Engineer: The target is the KH domain-containing protein from an unclassified Bdellovibrio, and the binder is a 77-residue minibinder.
Target sequence: MSSRVHLPGTEISNTFISSHSQEDIRKDIGSLLKTILQRIVRNPNDVMVTYLIGDRTTVYSVAVHLDDYGYLLGRKGATINSLRSIARAMLARHEIRAVVDAPHTPFNGNQDDSY
Starting binder sequence: QLSPQQLRRWEDALEASREEIRAARAKVGGGEEEEEEEEEEEEEEEEDEDAVEQLRALLRIYRALAEALEEMKKQLQ

Modelled complex:
């Protein structure tokens, strides 16, 4: 029913399709990330996932209990990199570019001095 | 509570996780499909350790997704 023919000569952005649908997906992905992390960490009640919509990128910020950042990162950062890949793949289907960030800086207890 | 839209999101997440696992497994070179190994293969692939760690992390995340989905389905019935 809705337009099977795009207007030639008019550059219509696909972003007008539905912004509320994109917001639902952002919320659902945030909840999905939180649920995954709650099964990985020792302190599931301290898991928090929020997001900010930047100019071209949605930035998911993940926080966990200070004792759980090793679990969030995984060996060589493999766990957070895997979360990034999955979130990126899911959100790309809806034309949303996303990154997953753990903005907490390293704790002096469990990390090397490499940061 | 699981809505039909949220169920689809979780199913999409499992599919995306499978695709990432398949890509990671191809990079490790352990065969084109699962070798059914007992997950202790990493001790031999020192040059591919980053790829192996990525694969292990993806498998752990997939399991977490599948378990969470199964738990949500119990709440439905």
């Amino acid at each position: 029913m809705s337009s099977r023919v795009h207007l030639p000569g008019t550059e219509i952005s696909n972003t007008f399709i539905s912004s509320h649908s994109q917001e639902d997906i952002r919320k659902d992905i945030g909840s999905l990330l939180k649920t995954i992390l709650q099964r990985i960490v020792r302190n599931p009640n301290d898991v928090m996932v929020t997001y900010l919509i930047g100019d071209r990128t949605t930035v998911y910020s993940v926080a966990v209990h200070l004792d759980d950042y090793g679990y969030l990162l995984g060996r060589k950062g493999a766990t957070i990199n895997s979360l990034r890949s999955i979130a990126r793949a899911m959100l790309a289907r809806h034309e949303i570019r996303a990154v997953v960030d753990a903005p907490h800086t390293p704790f002096n207890g469990n990390q090397d001095d490499s940061y | 509570q699981l809505s039909p839209q949220q169920l689809r999101r979780w199913e999409d997440a499992l599919e995306a996780s499978r695709e990432e696992i398949r890509a990671a497994r191809a990079k490790v070179g352990g065969g084109e499909e699962e070798e059914e190994e007992e997950e202790e293969e990493e001790e031999e692939e020192e040059e591919d350790e980053d790829a192996v760690e990525q694969l292990r992390a993806l498998l752990r995340i997939y399991r977490a997704l599948a378990e969470a989905l199964e738990e949500m389905k119990k709440q439905l019935q």
All the structures and effects discussed here are computed, judged from modelled interfaces rather than measured. What is the expected affinity change for the E15→D variant, with the edit in the binder's helix 1?

Analyst: None to speak of, by the prediction. E15 only grazes the target's R93, and the shorter D15 has no lasting contact with the target at all. Little was there to lose, which probably explains the flat result. The starting design remains the best design so far.

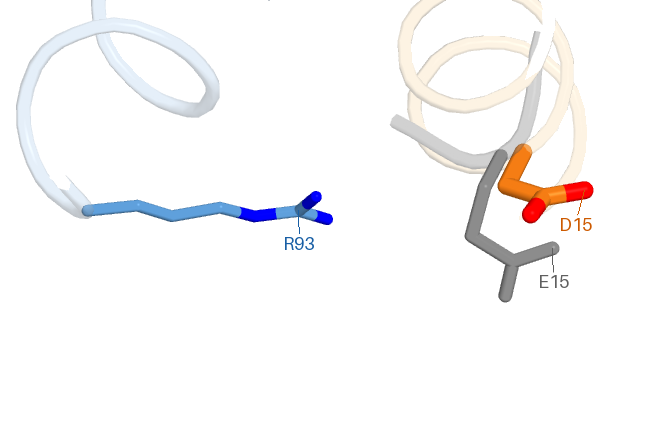
Close-up of E15→D near the target's R93, with the old side chain gray, the new one orange and the target residue blue. The close-ups each come from a single predicted structure, whose polar contacts are dashed; a bond that most other predictions lack is treated as absent in the text.

Engineer: Would A64→G, in the binder's helix 2, be a gain or a loss for binding to the target?

Analyst: A loss, and a plain one, in the prediction. A64 rests against the target's R39, while G64 has no side chain and hardly meets it. The missing methyl group likely costs useful contact, and glycine also tends to loosen a helix. The edit is dropped.

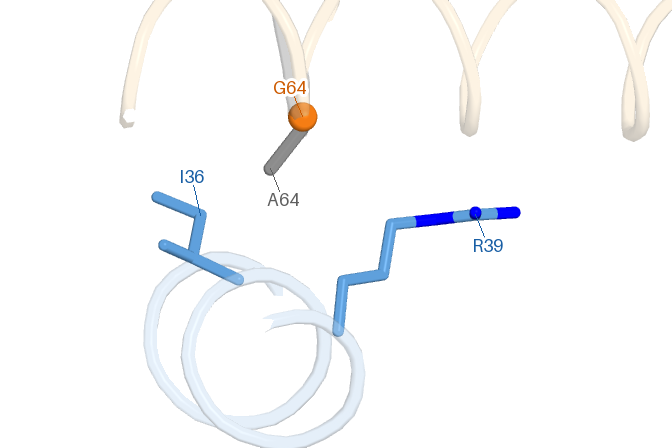
Close-up of A64→G with the target's I36 and R39.

Engineer: Does A68→N, one helical turn further along, give this binder better affinity for the target than the best design so far has?

Analyst: No, about equal predicted affinity. A68 lies against the target's R39; N68 lies against the target's T35 instead. Elsewhere, A64 gains contact with the target's I36, while the binder's E49 loses its salt bridge with the target's K76. One modest contact seems to replace another. The edit isn't kept.

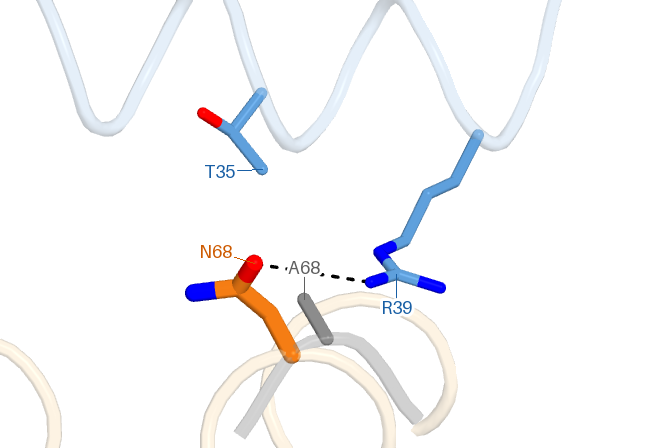
Close-up of A68→N with the target's T35 and R39.

Engineer: What is the expected affinity change for the L65→K + E67→D variant? Both edits are in helix 2.

Analyst: A large decrease, as predicted. L65 sits on the target's greasy L32 and I36, and E67 forms a salt bridge with the target's R39. With both edits, the model no longer places the binder with any certainty, so there are no new contacts to trust. A charged lysine is probably a poor match for that greasy patch, but the pair can't show how much each edit contributes. Neither is carried forward.

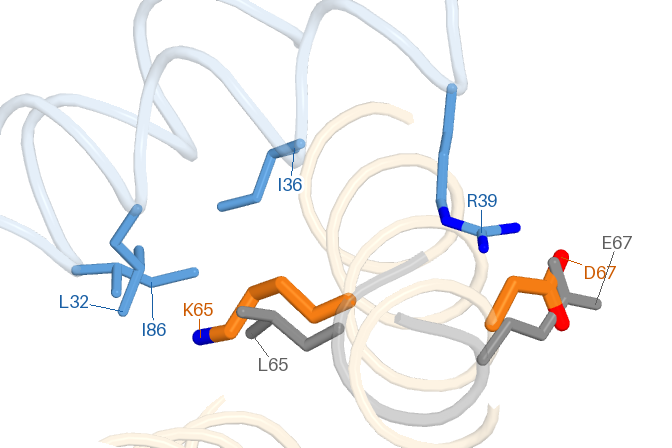
Close-up of L65→K + E67→D, laid onto the earlier design's pose, with the target's L32, I36, R39 and I86.

Engineer: Would L65→P + E71→F be a gain or a loss for binding to the target?

Analyst: A large loss, according to the prediction. L65 again gives up its place on L32 and I36, and E71 gives up a salt bridge with the target's R39. The binder's placement is again too uncertain to read. Proline usually disrupts the middle of a helix, so it may be the main problem, though E71→F is not tested alone. The best design so far is unchanged.

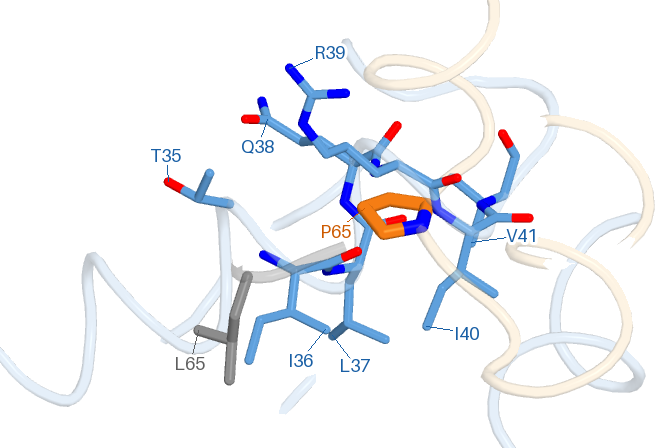
Close-up of L65→P, laid onto the earlier design's pose, with the target's T35, I36, L37, Q38, R39, I40 and V41.

Engineer: Does D12→F + A13→M, in helix 1, give this binder better affinity for the target than the best design so far has?

Analyst: No, far poorer predicted affinity. D12 forms a salt bridge with the target's R93, whereas F12 touches R93 without any charge pairing. M13 reaches more of the target than A13 did, adding D28 and I29 to L32 and M90, and E20 loses its contact with the target's S85. The extra contact evidently doesn't compensate. Lost charge pairing or added bulk could be responsible, and the pair leaves that open. Both edits are dropped.

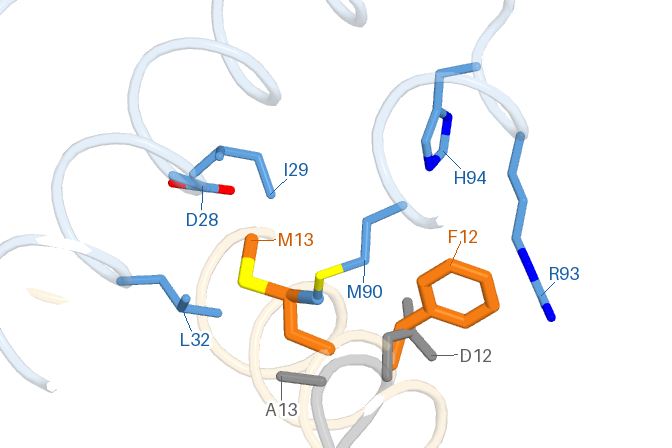
Close-up of D12→F + A13→M with the target's D28, I29, L32, M90, R93 and H94.

Engineer: What is the expected affinity change for the E15→L + D50→E variant, with one edit in each helix?

Analyst: None to speak of, in the prediction. E15 only brushes the target's R93, and L15 has no steady contact. D50 forms a salt bridge with the target's K76, but the longer E50 merely grazes it. E20's contact with the target's S85 goes too. These contacts look peripheral, which would fit so small an effect. The variant doesn't replace the best design so far.

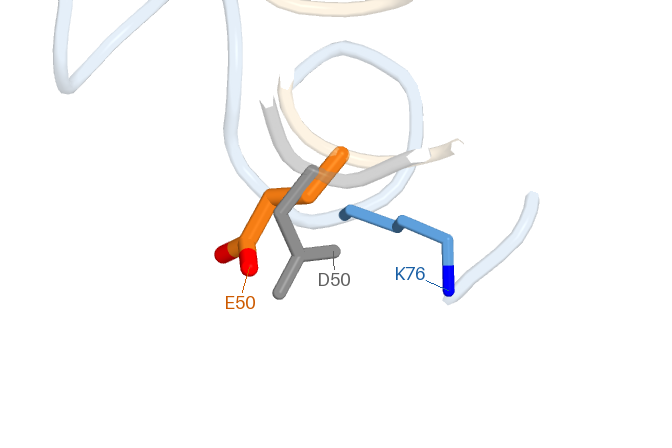
Close-up of D50→E with the target's K76.

Engineer: Would S17→E + E71→A be a gain or a loss for binding to the target?

Analyst: A large loss, as modelled. S17 lightly touches the target's I86, and E17 covers it more fully. In helix 2, E71 has a salt bridge with the target's R39, and A71 has no steady contact. Q6, D12 and A64 each gain a contact, with the target's D28, M90 and I36 respectively, so contact alone doesn't explain the drop. A charge set against greasy I86 may hurt, as may the missing salt bridge. The edits aren't separated, and neither is kept.

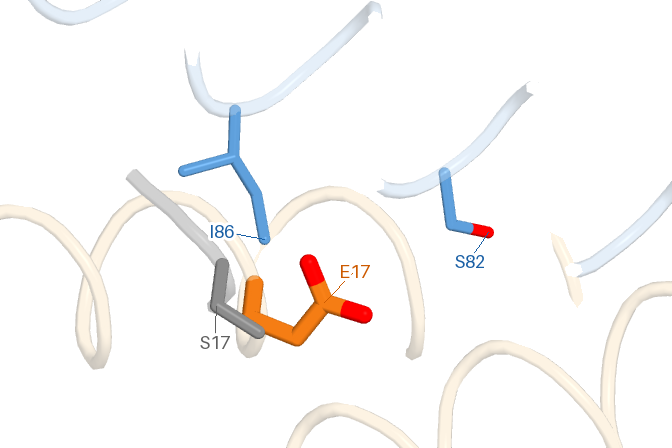
Close-up of S17→E with the target's S82 and I86.

Engineer: Does Q6→M + R9→N, near the start of helix 1, give this binder better affinity for the target than the best design so far has?

Analyst: Yes, better predicted affinity. Q6 barely meets the target's D28, while M6 sits firmly against it. R9 has a salt bridge with D28; N9 exchanges that for a hydrogen bond and still touches I25 and D28. Nearby, Q5 reaches the target's D24, and W10's side chain hydrogen-bonds to the backbone of D28. The closer fit of this end probably outweighs the lost charge pairing, though credit belongs to the pair. Both edits are carried forward.

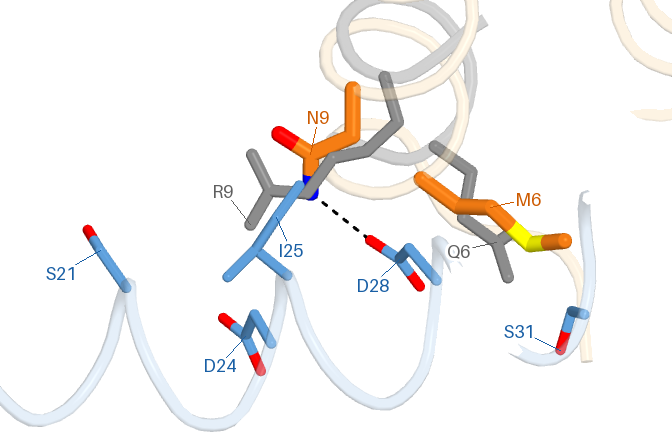
Close-up of Q6→M + R9→N with the target's S21, D24, I25, D28 and S31.

Engineer: Starting from that design, what is the expected affinity change for the M6→I + D50→N variant?

Analyst: A decrease, plain in size, by the prediction. I6 still rests on the target's D28, and N50 still touches K76 but without the salt bridge. The wider losses are near position 6: Q5 leaves the target's D24, and W10 loses both its hydrogen bond to the D28 backbone and its contact with S31. Isoleucine's stiffer, branched shape may suit this spot less than methionine, but the pair doesn't prove it. M6 and D50 stay.

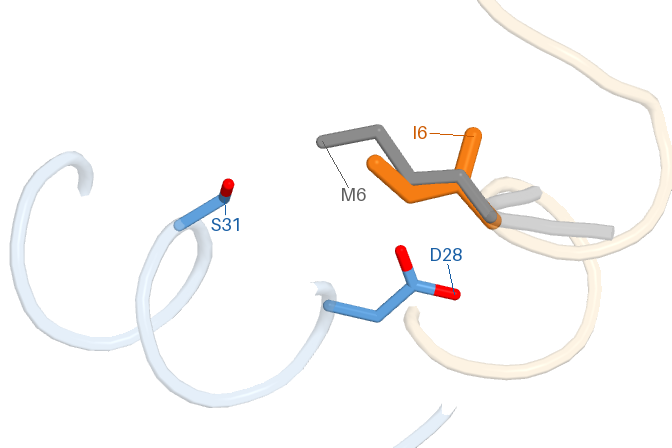
Close-up of M6→I with the target's D28 and S31.

Engineer: Would Q54→M + A68→G, both in helix 2, be a gain or a loss for binding to the target?

Analyst: A large loss, in the prediction. Q54 hydrogen-bonds to the target's S82, and M54 only lies against it. A68 lightly touches T35 and R39, and G68 keeps just the light touch on R39. Across the interface, W10 loses its contacts with the D28 backbone and S31, and D12 leaves M90. Glycine may be loosening the helix, but the contacts don't fully explain so large a drop. Neither edit is adopted.

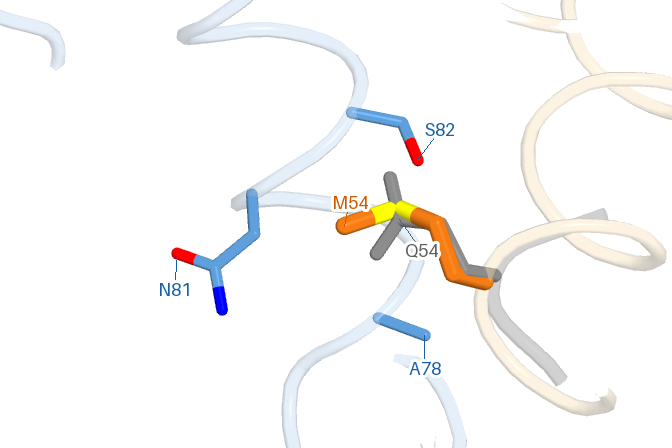
Close-up of Q54→M with the target's A78, N81 and S82.

Engineer: Does M6→I + E53→Q give this binder better affinity for the target than the best design so far has?

Analyst: No, far poorer affinity is predicted. I6 now just grazes the target's D28. Q53 still touches the target's R75 but, being neutral, loses E53's salt bridge. Q5 and W10 also give up the same contacts they lost in the earlier M6→I variant. That repetition makes position 6 a suspect, without clearing E53→Q. The best design so far stands.

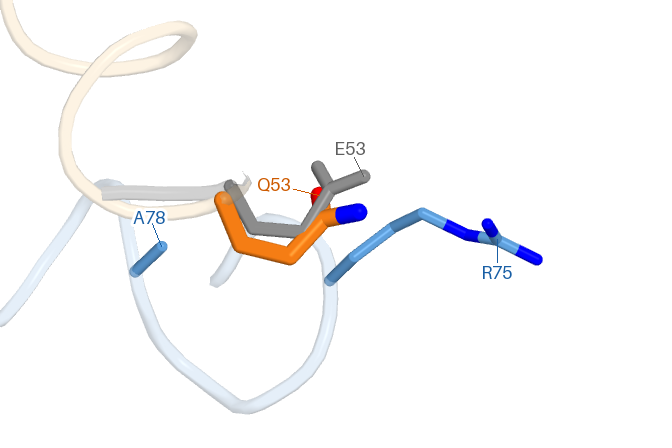
Close-up of E53→Q with the target's R75 and A78.

Engineer: What is the expected affinity change for the E53→A variant, then?

Analyst: None to speak of, as predicted. E53 has both contact and a salt bridge with the target's R75; A53 only skims R75 and A78. Meanwhile E20 gains a hydrogen bond to the target's S85, and A68 rests on R39. The R75 salt bridge therefore seems to add little, perhaps because those gains offset it. E53 is retained.

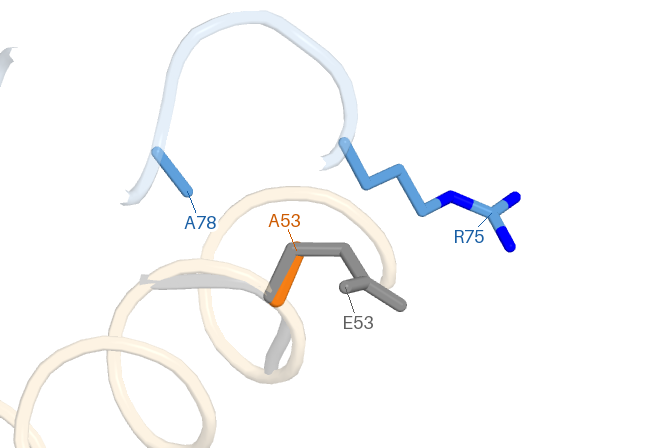
Close-up of E53→A with the target's R75 and A78.

Engineer: Would A16→V, midway along helix 1, be a gain or a loss for binding to the target?

Analyst: A gain, in the prediction. A16 scarcely touches the target's A89 and M90, while V16 fits against I86 and A89. Q5 and E20 gain hydrogen bonds to the target's D28 and S85, although S17 leaves I86 and Q54 loses its hydrogen bond to S82. The likely reason is that a slightly larger greasy side chain suits this greasy surface. V16 joins the best design so far.

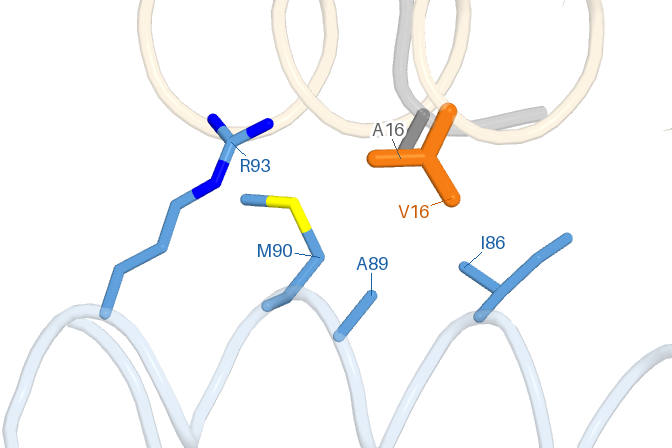
Close-up of A16→V with the target's I86, A89, M90 and R93.

Engineer: With V16 in place, does L58→N + A64→L, in helix 2, give this binder better affinity for the target than the best design so far has?

Analyst: Yes, better affinity, as predicted. L58 lies against the target's S82, and N58 makes a hydrogen bond to it. A64 touches I36 and R39, and the larger L64 also reaches I40. Q54 now hydrogen-bonds to the backbone of the target's A78, while A57 loses T79 and I61 loses I36. A polar partner for serine and more greasy surface beside I36 and I40 both make sense, but the gain belongs to the pair. Both edits are carried forward.

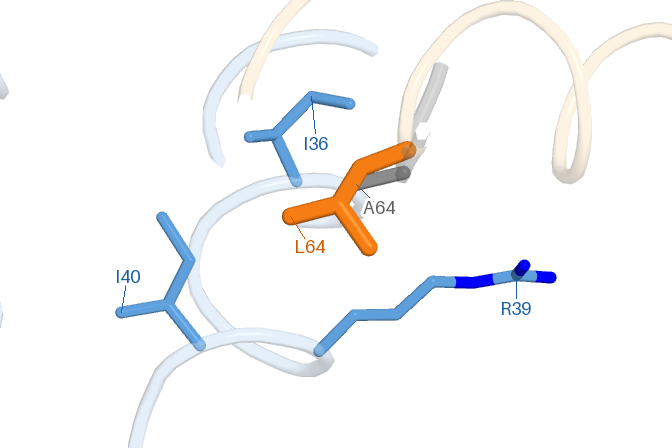
Close-up of A64→L with the target's I36, R39 and I40.

Engineer: What is the expected affinity change for the D12→E variant of that design?

Analyst: None to speak of, by the prediction. D12 and E12 alike touch the target's M90 and form a salt bridge with R93. Keeping the negative charge probably matters more here than one extra carbon. D12 stays.

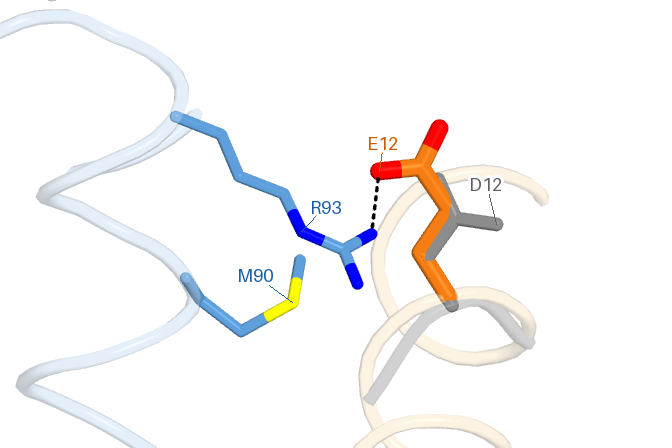
Close-up of D12→E with the target's M90 and R93.

Engineer: Would Q54→S + L65→I be a gain or a loss for binding to the target?

Analyst: Neither one, as modelled. Q54 has hydrogen bonds to the target's N81 and to the backbone of A78, yet S54 barely touches A78. I65 keeps L65's contacts with L32 and I36, and I61 regains I36. Similar greasy side chains seem interchangeable at 65, which may help to absorb the losses at 54. The edits aren't adopted.

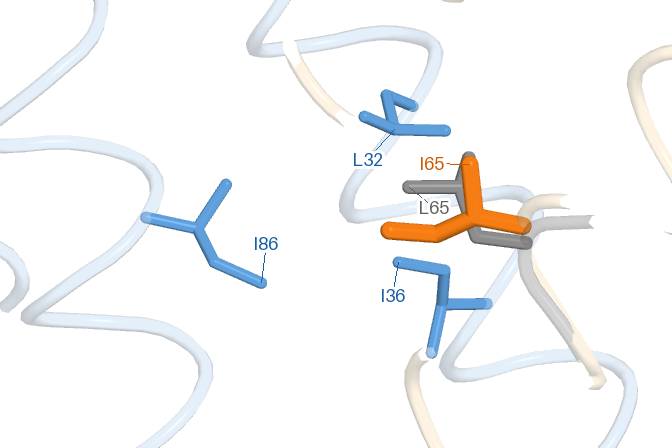
Close-up of L65→I with the target's L32, I36 and I86.

Engineer: Does D50→A give this binder better affinity for the target than the best design so far has?

Analyst: No, about equal predicted affinity. D50 touches the target's K76 and forms a salt bridge with it, while A50 hardly reaches it. This charge pair appears to contribute little, perhaps because it lies at the edge of the interface. D50 is kept.

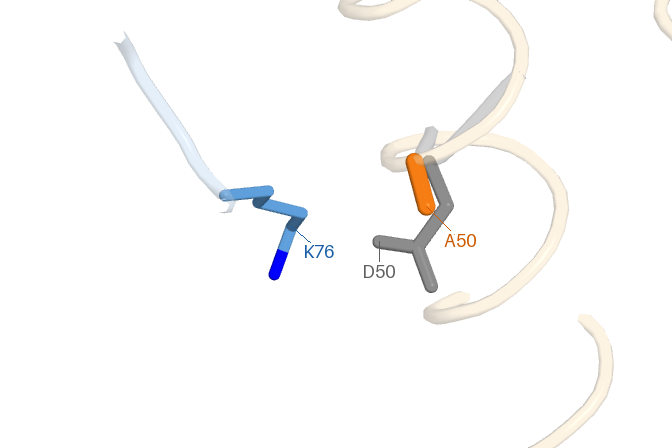
Close-up of D50→A with the target's K76.

Engineer: What is the expected affinity change for the E67→R variant?

Analyst: None to speak of, in the prediction. E67 has a salt bridge with the target's R39, and R67 puts a like charge close to it. That should be unfavorable, so the contacts don't explain the flat result; arginine's flexibility may let the charges keep apart. E67 stays.

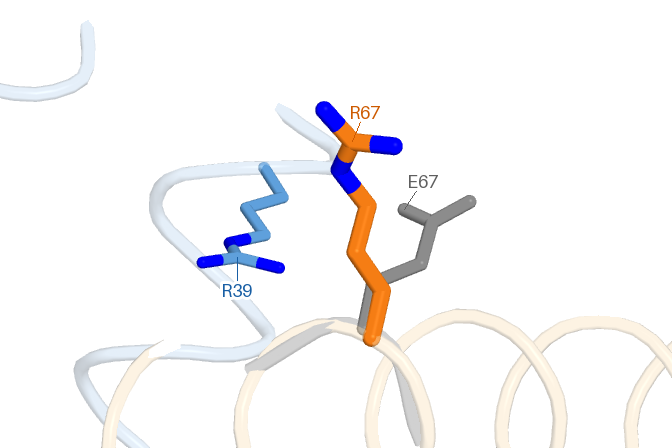
Close-up of E67→R with the target's R39.

Engineer: Which design is the overall best, and what does this target want from a binder?

Analyst: The overall best is the starting design plus Q6→M, R9→N, A16→V, L58→N and A64→L, with a large predicted improvement over the start.
Final binder sequence: QLSPQMLRNWEDALEVSREEIRAARAKVGGGEEEEEEEEEEEEEEEEDEDAVEQLRANLRIYRLLAEALEEMKKQLQ

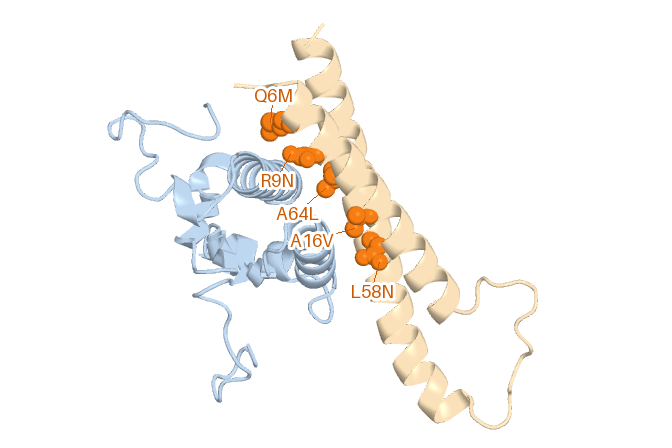
The whole final complex, with the target pale blue, the binder pale orange and the side chains that differ from the start shown as orange spheres.

Analyst: The predictions favor two helices with a greasy core. In helix 2, position 65 wants leucine or isoleucine against the target's L32 and I36; the variants with lysine or proline there do very badly, though each carries a second edit. Position 64 loses with glycine, and leucine is part of a winning pair. In helix 1, valine at 16 suits I86 and A89, the clearest single gain.

Around that core, polar groups help when they have a partner. N9 pairs with D28 and N58 with S82, each credited only jointly with its companion edit. Position 12 accepts either acid facing R93, while the variant with phenylalanine there, paired with A13→M, falls sharply. Methionine at 6 looks preferable to isoleucine, though that edit is never isolated.

Not every salt bridge earns its place: losing the one at 50 or 53, or reversing the charge at 67, changes little. Position 71 remains unresolved, since both of its edits come in pairs that fail. The predictions favor avoiding proline within the helices, being wary of glycine in helix 2 and of a charge at 17 beside I86, and not counting contacts as if each were worth the same.